Student: Which surface of the target does this antibody Fv cover?

Tutor: It covers a helix, with neighbouring strands and loops, on a bacterial YgiT-type zinc finger domain-containing protein. The patch mixes hydrophobic and polar side chains, several of them acidic.

Student: Here is the target: MTCDLCGSPVKEQMVTYTIQLGDKLVVVEHVPAKVCIQCGERLYSPDTVERLQKTVWEQRSPARMLQTPVFDFAAK

And the starting Fv, numbered sequentially along each chain: VH: QVQLVQSGAEVKKPGASVKVSCKASGYNFAIYAINWVRQAPGQGLEWMGDIMPGDDSTQYDKKFQGRVTMTRDTSISTAYMELSRLRSDDTAVYYCARRFFLELRYYNMDVWGQGTTVTVSS VL: DIQMTQSPSFLSASVGDRVTITCRASQGISFYLAWYQQKPEKAPKRLIYAASSLESGVPSRFSGSGSGTEFTLTISSLQPEDFATYYCQQSYETPYTFGQGTKLEIK

Co-folded model of the target and the binder:
């Protein structure tokens, strides 16, 4: 399979999926994806996306909690 | 298994409102988006808007802004589309369709309802 | 808004023919495009998502290609059940617009 954006090869690899849901930042590690080696575009299978939806919605038993700094661009 | 079943055909006069229901079964309704698409007789498909899981936030095509309201009731796995101030050119078949909440750009609507015919005539 | 233009609008072909339908976007949409088949008085059925990914259960004679602004749907050997109207839809940004459709009829 080649990247439809740039024509470069894609490869299967595990990626970190990050999404903001309201005021929460949810991180899902080791997600299988096809990733373009040139532009980094990611394709997730439908089964993977369905599992992601359940994981990010339910948030059961997180492996760990991260502390993430937040900066306000308007601050001095 | 995964099904969207819509309410029956409606005949309305200009100026009235219509509310179409879309009942889901066979999947977790609460974590999928619902999109609404219409098709006038002999015409193509026209995206109207969607409603997202979680906060029920909506997006509407500007053509329908101010006349359309999309809602859902997760307790009965049902989505609704209400269109007000109907005109004769609102005569169409109205479809609901589900879509992933994540990766919206990759995945368009995968399961569609059977459609609801709305006829607006004087 | 992103305008989607299909060509041809109407196509007459015979069983066994190879047909190609094109879809053009008014701006770049990467590969965020789906193809649907619609038979008379039926809801649309998704054939292809992400420009080239075949939906489960769709025959392998259907294929999609393209990126950016130009996309094609190809049916390699038409079957009687393939006579229908075909639509592309961009999923890059709202409103998620459709092409005007391509009606494929038996010659």

Tutor: Every structure and outcome we discuss is computed rather than measured. We compare each mutant with the parent sequence, meaning the best design so far.

Student: Take heavy-chain Ile31Phe with Phe101Met. Ile31 touches target Gln53, Lys54 and Trp57; Phe101 touches target Leu21 and Gln53. Does this mutant at least match the parent sequence?

Tutor: No, it is predicted to fall short. It has no reliable placement on the target, so contacts cannot tell us which edit is responsible.

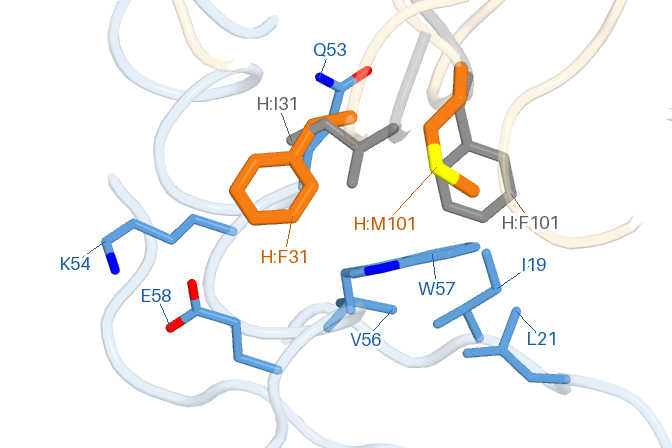
Heavy-chain Ile31Phe and Phe101Met near target Leu21, Gln53 and Trp57, with old side chains gray, new ones orange and target residues blue. The close-ups each come from a single predicted structure, whose polar contacts are dashed; a bond that most other predictions lack is treated as absent in the text.

Student: Heavy-chain Asn28Thr comes with light-chain Phe31Arg. Asn28 has no steady contact, while Phe31 rests against target Asp4, Leu5 and Glu41. True or false: binding weakens.

Tutor: False; predicted binding improves, and both edits carry forward. Thr28 grazes target Lys54, and Arg31 meets target Asp4. A positive charge plausibly suits that acidic corner, though neither edit is tested alone.

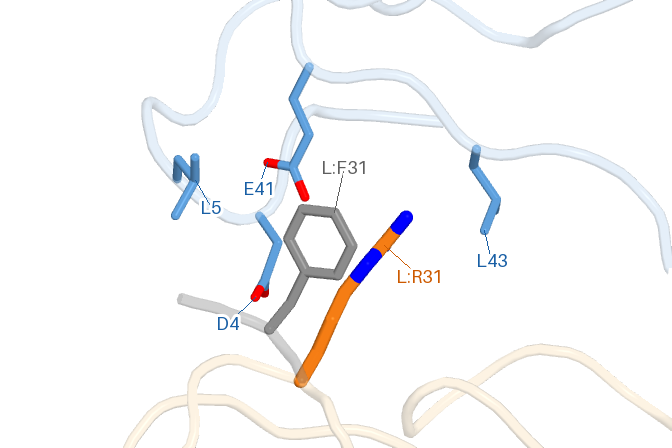
Light-chain Phe31Arg beside target Asp4, Leu5 and Glu41.

Student: Heavy-chain Tyr106 hydrogen-bonds to target Glu41 and touches Leu43. If I order Tyr106Gly, should I expect better or worse binding?

Tutor: Worse; modelled binding drops. Glycine makes no lasting contact, presumably because it has neither a ring to cover the leucine nor a hydroxyl to reach the carboxylate.

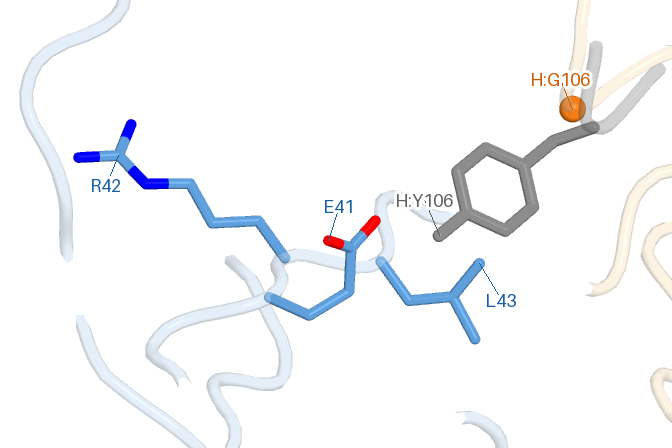
Heavy-chain Tyr106Gly beside target Glu41, Arg42 and Leu43.

Student: Rate heavy-chain Tyr32Leu with light-chain Ser53Gly: helps, hurts or neutral? Tyr32 hydrogen-bonds to target Glu50, and Ser53 brushes target Leu43.

Tutor: It hurts in the prediction, and no dependable complex emerges. Leucine cannot supply that hydrogen bond and glycine may loosen its loop, but we cannot separate their effects.

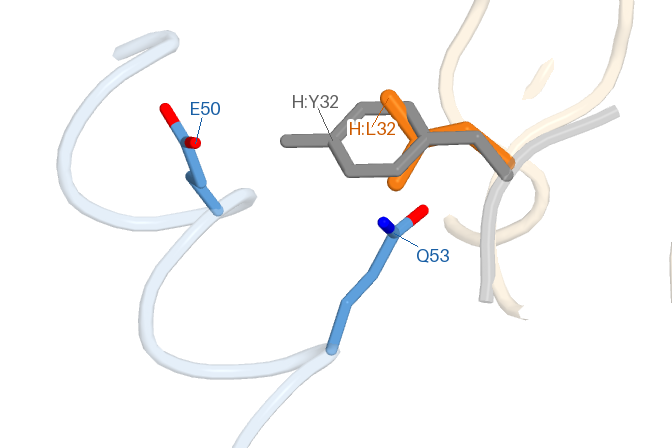
Heavy-chain Tyr32Leu near target Glu50 and Gln53.

Student: How does heavy-chain Glu103Met affect recognition? The glutamate hydrogen-bonds to target Tyr17 and lies against Tyr44.

Tutor: Predicted recognition suffers. Methionine touches target Tyr17, Tyr44 and Val49, but the hydrogen bond disappears. Extra nonpolar contact apparently does not compensate.

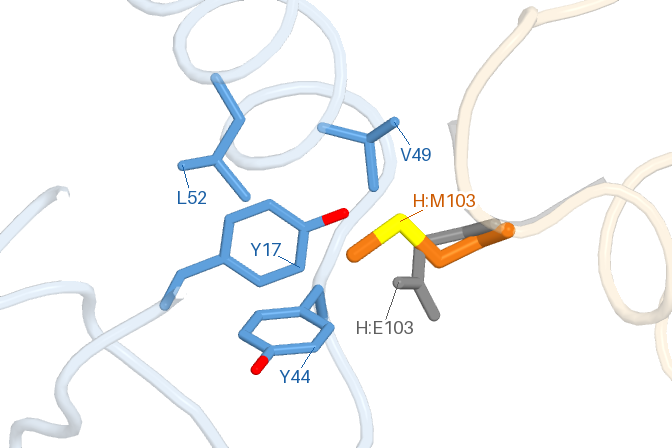
Heavy-chain Glu103Met among target Tyr17, Tyr44 and Val49.

Student: Heavy-chain Leu102 nestles among target Tyr17, Ile19, Leu52 and Gln53. I need something as good as the parent sequence. Does Leu102Trp clear that bar?

Tutor: No, it is predicted to fall far short, with no convincing bound arrangement. Tryptophan is probably too bulky for the space leucine fills.

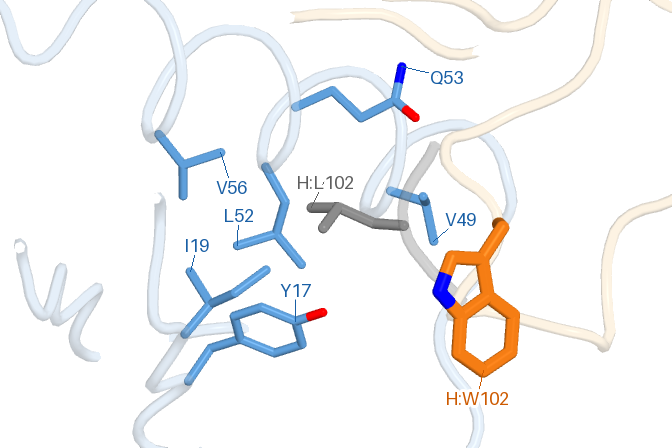
Heavy-chain Leu102Trp laid onto the parent sequence's pose, near target Tyr17, Ile19 and Leu52.

Student: Consider heavy-chain Phe101Trp with Leu104Arg. Phe101 now touches only target Gln53, also bonding to it through its own backbone, and Leu104 has no stable partner. True or false: this mutant binds less well.

Tutor: False; it is predicted to bind better and becomes the parent sequence. Trp101 keeps those contacts and adds target Leu21, Val56 and Trp57, although heavy-chain Tyr32 loses its bond to target Glu50. Arg104 finds no partner either, so the larger ring is the likelier cause, but no mutant isolates it.

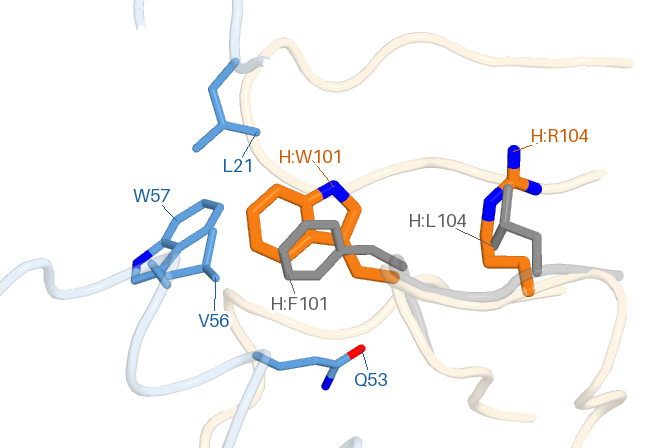
Heavy-chain Phe101Trp and Leu104Arg with target Leu21, Gln53, Val56 and Trp57.

Student: Light-chain Glu93 makes no consistent contact with the target. Would Glu93Asn bind better or worse?

Tutor: Neither; computed binding is about the same, so the parent sequence stays. Asparagine also remains unengaged, which may explain why removing the charge matters little.

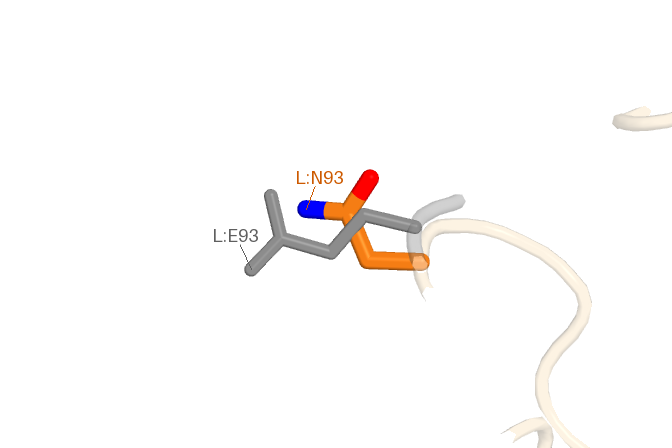
Light-chain Glu93Asn, with no target residue close enough to draw.

Student: How would you rate heavy-chain Glu103Met with light-chain Arg31Ser? Glu103 bonds to target Tyr17 and touches Tyr44 and Val49. Arg31 contacts target Asp4, partly through a backbone hydrogen bond.

Tutor: The pair hurts predicted binding. Met103 still touches both target tyrosines and Ser31 still touches Asp4, but both hydrogen bonds go. Methionine already hurts alone, so serine's share is unclear.

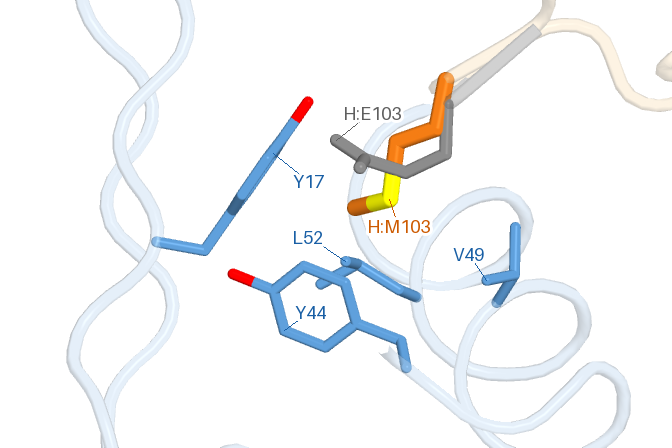
Heavy-chain Glu103Met beside target Tyr17, Tyr44, Val49 and Leu52.

Student: What happens to recognition if heavy-chain Glu103Asp shortens that same partner of target Tyr17, while light-chain Ala50Leu enlarges a residue skimming target Leu43?

Tutor: Modelled recognition suffers badly, and the binder's placement becomes uncertain. Lost reach and added crowding could both contribute.

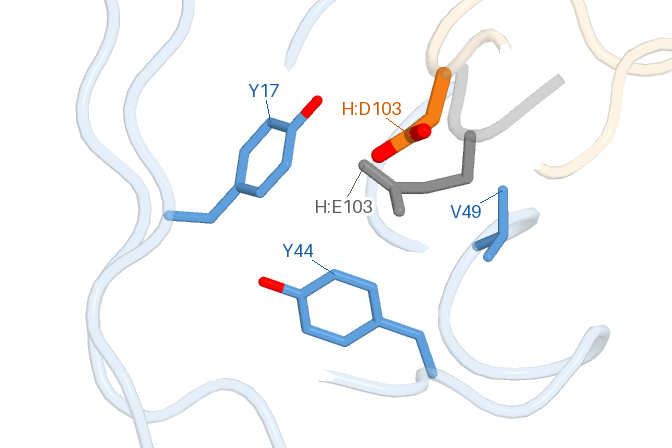
Heavy-chain Glu103Asp near target Tyr17, Tyr44 and Val49.

Student: Does heavy-chain Glu103Asp alone, starting from those same contacts, hold level with the parent sequence?

Tutor: No, it falls short in the prediction, though less severely, suggesting that light-chain Ala50Leu adds harm. Asp103 touches only target Tyr44. It keeps the charge but seems too short to bond with Tyr17.

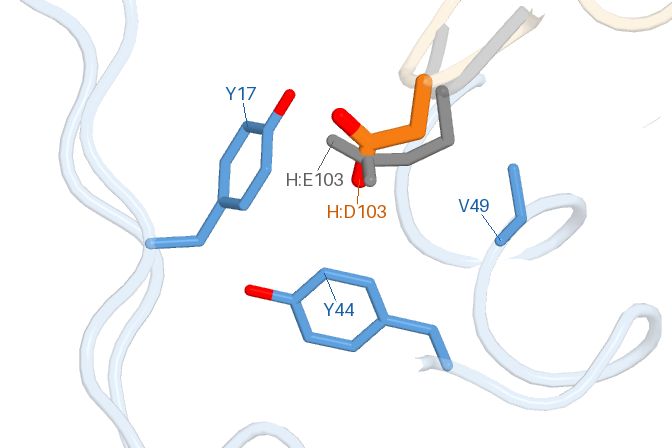
Heavy-chain Glu103Asp with target Tyr17, Tyr44 and Val49.

Student: Heavy-chain Tyr107 hydrogen-bonds to the backbone of target Tyr44 and leans on Pro46 and Val49. True or false: Tyr107Arg weakens binding.

Tutor: True, it is predicted to bind far less well. Arginine holds none of those contacts, and heavy-chain Tyr106 loses its bond to target Glu41. The rigid ring probably anchors this stretch of loop in a way a flexible, charged side chain cannot.

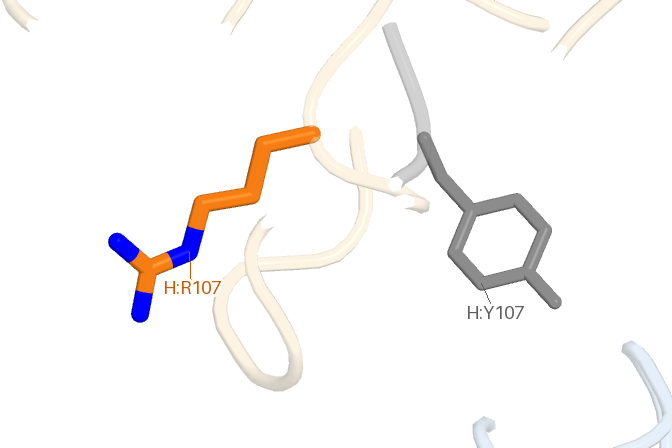
Heavy-chain Tyr107Arg, with the old binder laid onto the new pose and no target residue drawn.

Student: Heavy-chain Asn108, in CDR-H3, has no steady hold on the target. Is Asn108Gly a better or worse mutant to order?

Tutor: Far better; predicted binding rises sharply, and the edit joins the parent sequence. Glycine makes no steady contact itself, but heavy-chain Tyr107 and light-chain Ala50 now settle against target Leu43, and light-chain Arg31 reaches target Leu5. Removing the side chain may give the loops room, or backbone freedom, to seat more closely.

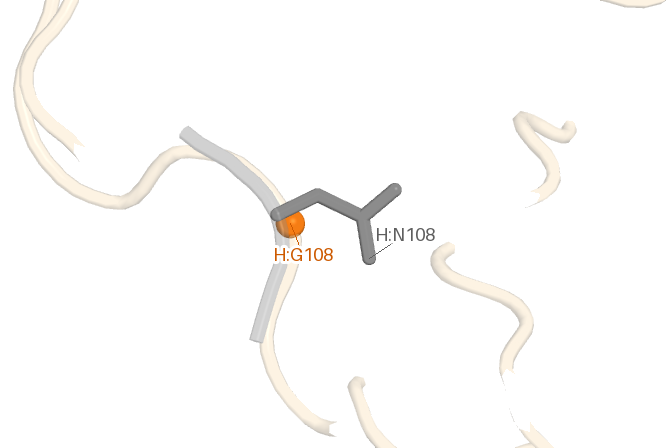
Heavy-chain Asn108Gly, with no target residue near enough to show.

Student: Heavy-chain Leu102 now touches target Tyr17, Leu52, Gln53 and Val56. Does Leu102Gln help, hurt or change nothing?

Tutor: It hurts computed binding greatly. Glutamine hydrogen-bonds to target Tyr17 and touches Ile19 and Gln53, but loses Leu52 and Val56. One new bond probably cannot repay putting a polar amide in a largely hydrophobic pocket.

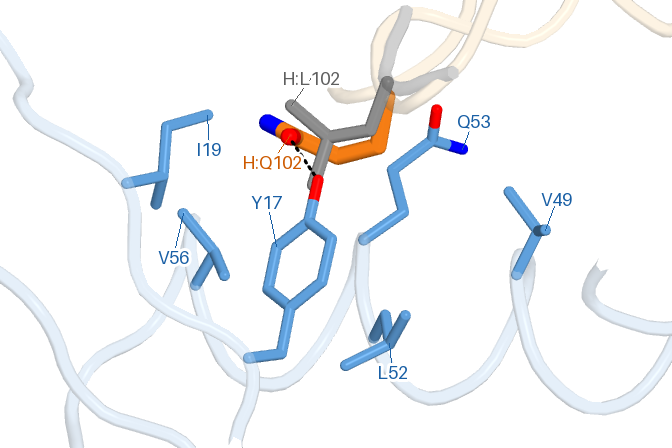
Heavy-chain Leu102Gln among target Tyr17, Ile19, Leu52, Gln53 and Val56.

Student: Help me understand heavy-chain Phe100Thr with Tyr106Gly. Phe100 covers target Pro46, Val49, Glu50 and Gln53; Tyr106 engages target Glu41, Leu43 and the Arg42 backbone.

Tutor: Predicted recognition suffers severely, leaving no trustworthy pose. Removing both rings probably strips away too much contact. Tyr106Gly hurts alone in an earlier parent sequence, but Phe100Thr is never isolated.

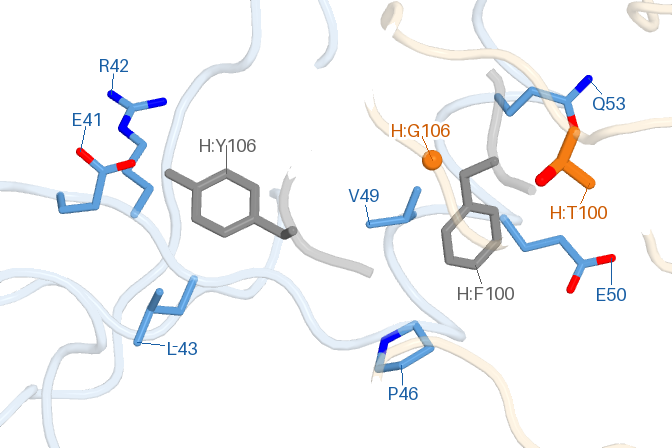
Heavy-chain Phe100Thr and Tyr106Gly near target Glu41, Leu43, Pro46 and Glu50.

Student: Which design comes out best overall?

Tutor: The one carrying heavy-chain Asn28Thr, Phe101Trp, Leu104Arg and Asn108Gly, plus light-chain Phe31Arg. It is predicted to bind far better than the start, with a confidently modelled interface.

Its sequence is: VH: QVQLVQSGAEVKKPGASVKVSCKASGYTFAIYAINWVRQAPGQGLEWMGDIMPGDDSTQYDKKFQGRVTMTRDTSISTAYMELSRLRSDDTAVYYCARRFWLERRYYGMDVWGQGTTVTVSS VL: DIQMTQSPSFLSASVGDRVTITCRASQGISRYLAWYQQKPEKAPKRLIYAASSLESGVPSRFSGSGSGTEFTLTISSLQPEDFATYYCQQSYETPYTFGQGTKLEIK

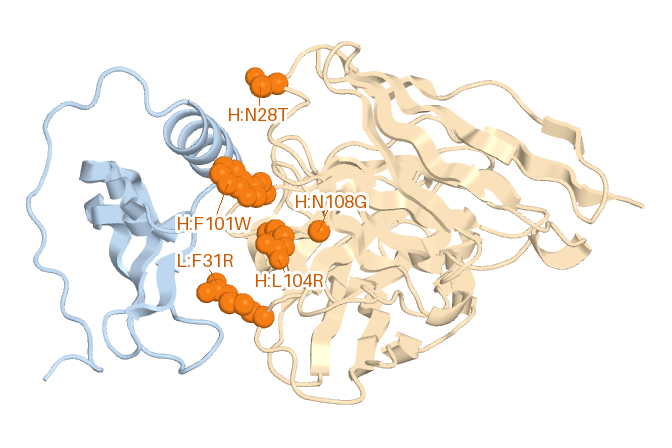
The whole final complex, with the target pale blue, the binder pale orange and side chains that differ from the start as orange spheres.

Student: So what does this target want from a binder?

Tutor: The predictions favor an interface carried by heavy-chain CDR-H3. Aromatic Phe100 and Trp101 lie along the target helix, and Leu102 supplies a medium-sized hydrophobic side chain for the adjoining pocket. Glu103 has the length and chemistry to bond with target Tyr17, while the loop's Tyr106 and Tyr107 combine ring contact with hydrogen bonds. Gly108 appears to help its neighbours settle.

Light-chain Arg31 forms salt bridges with target Asp4 and Glu41 in the final model, though its benefit, like that of heavy-chain Trp101, is seen only in paired edits.

In the heavy chain, the predictions argue against a bulky or polar residue at 102, a shorter or nonpolar one at 103, and giving up the tyrosines at 106 and 107.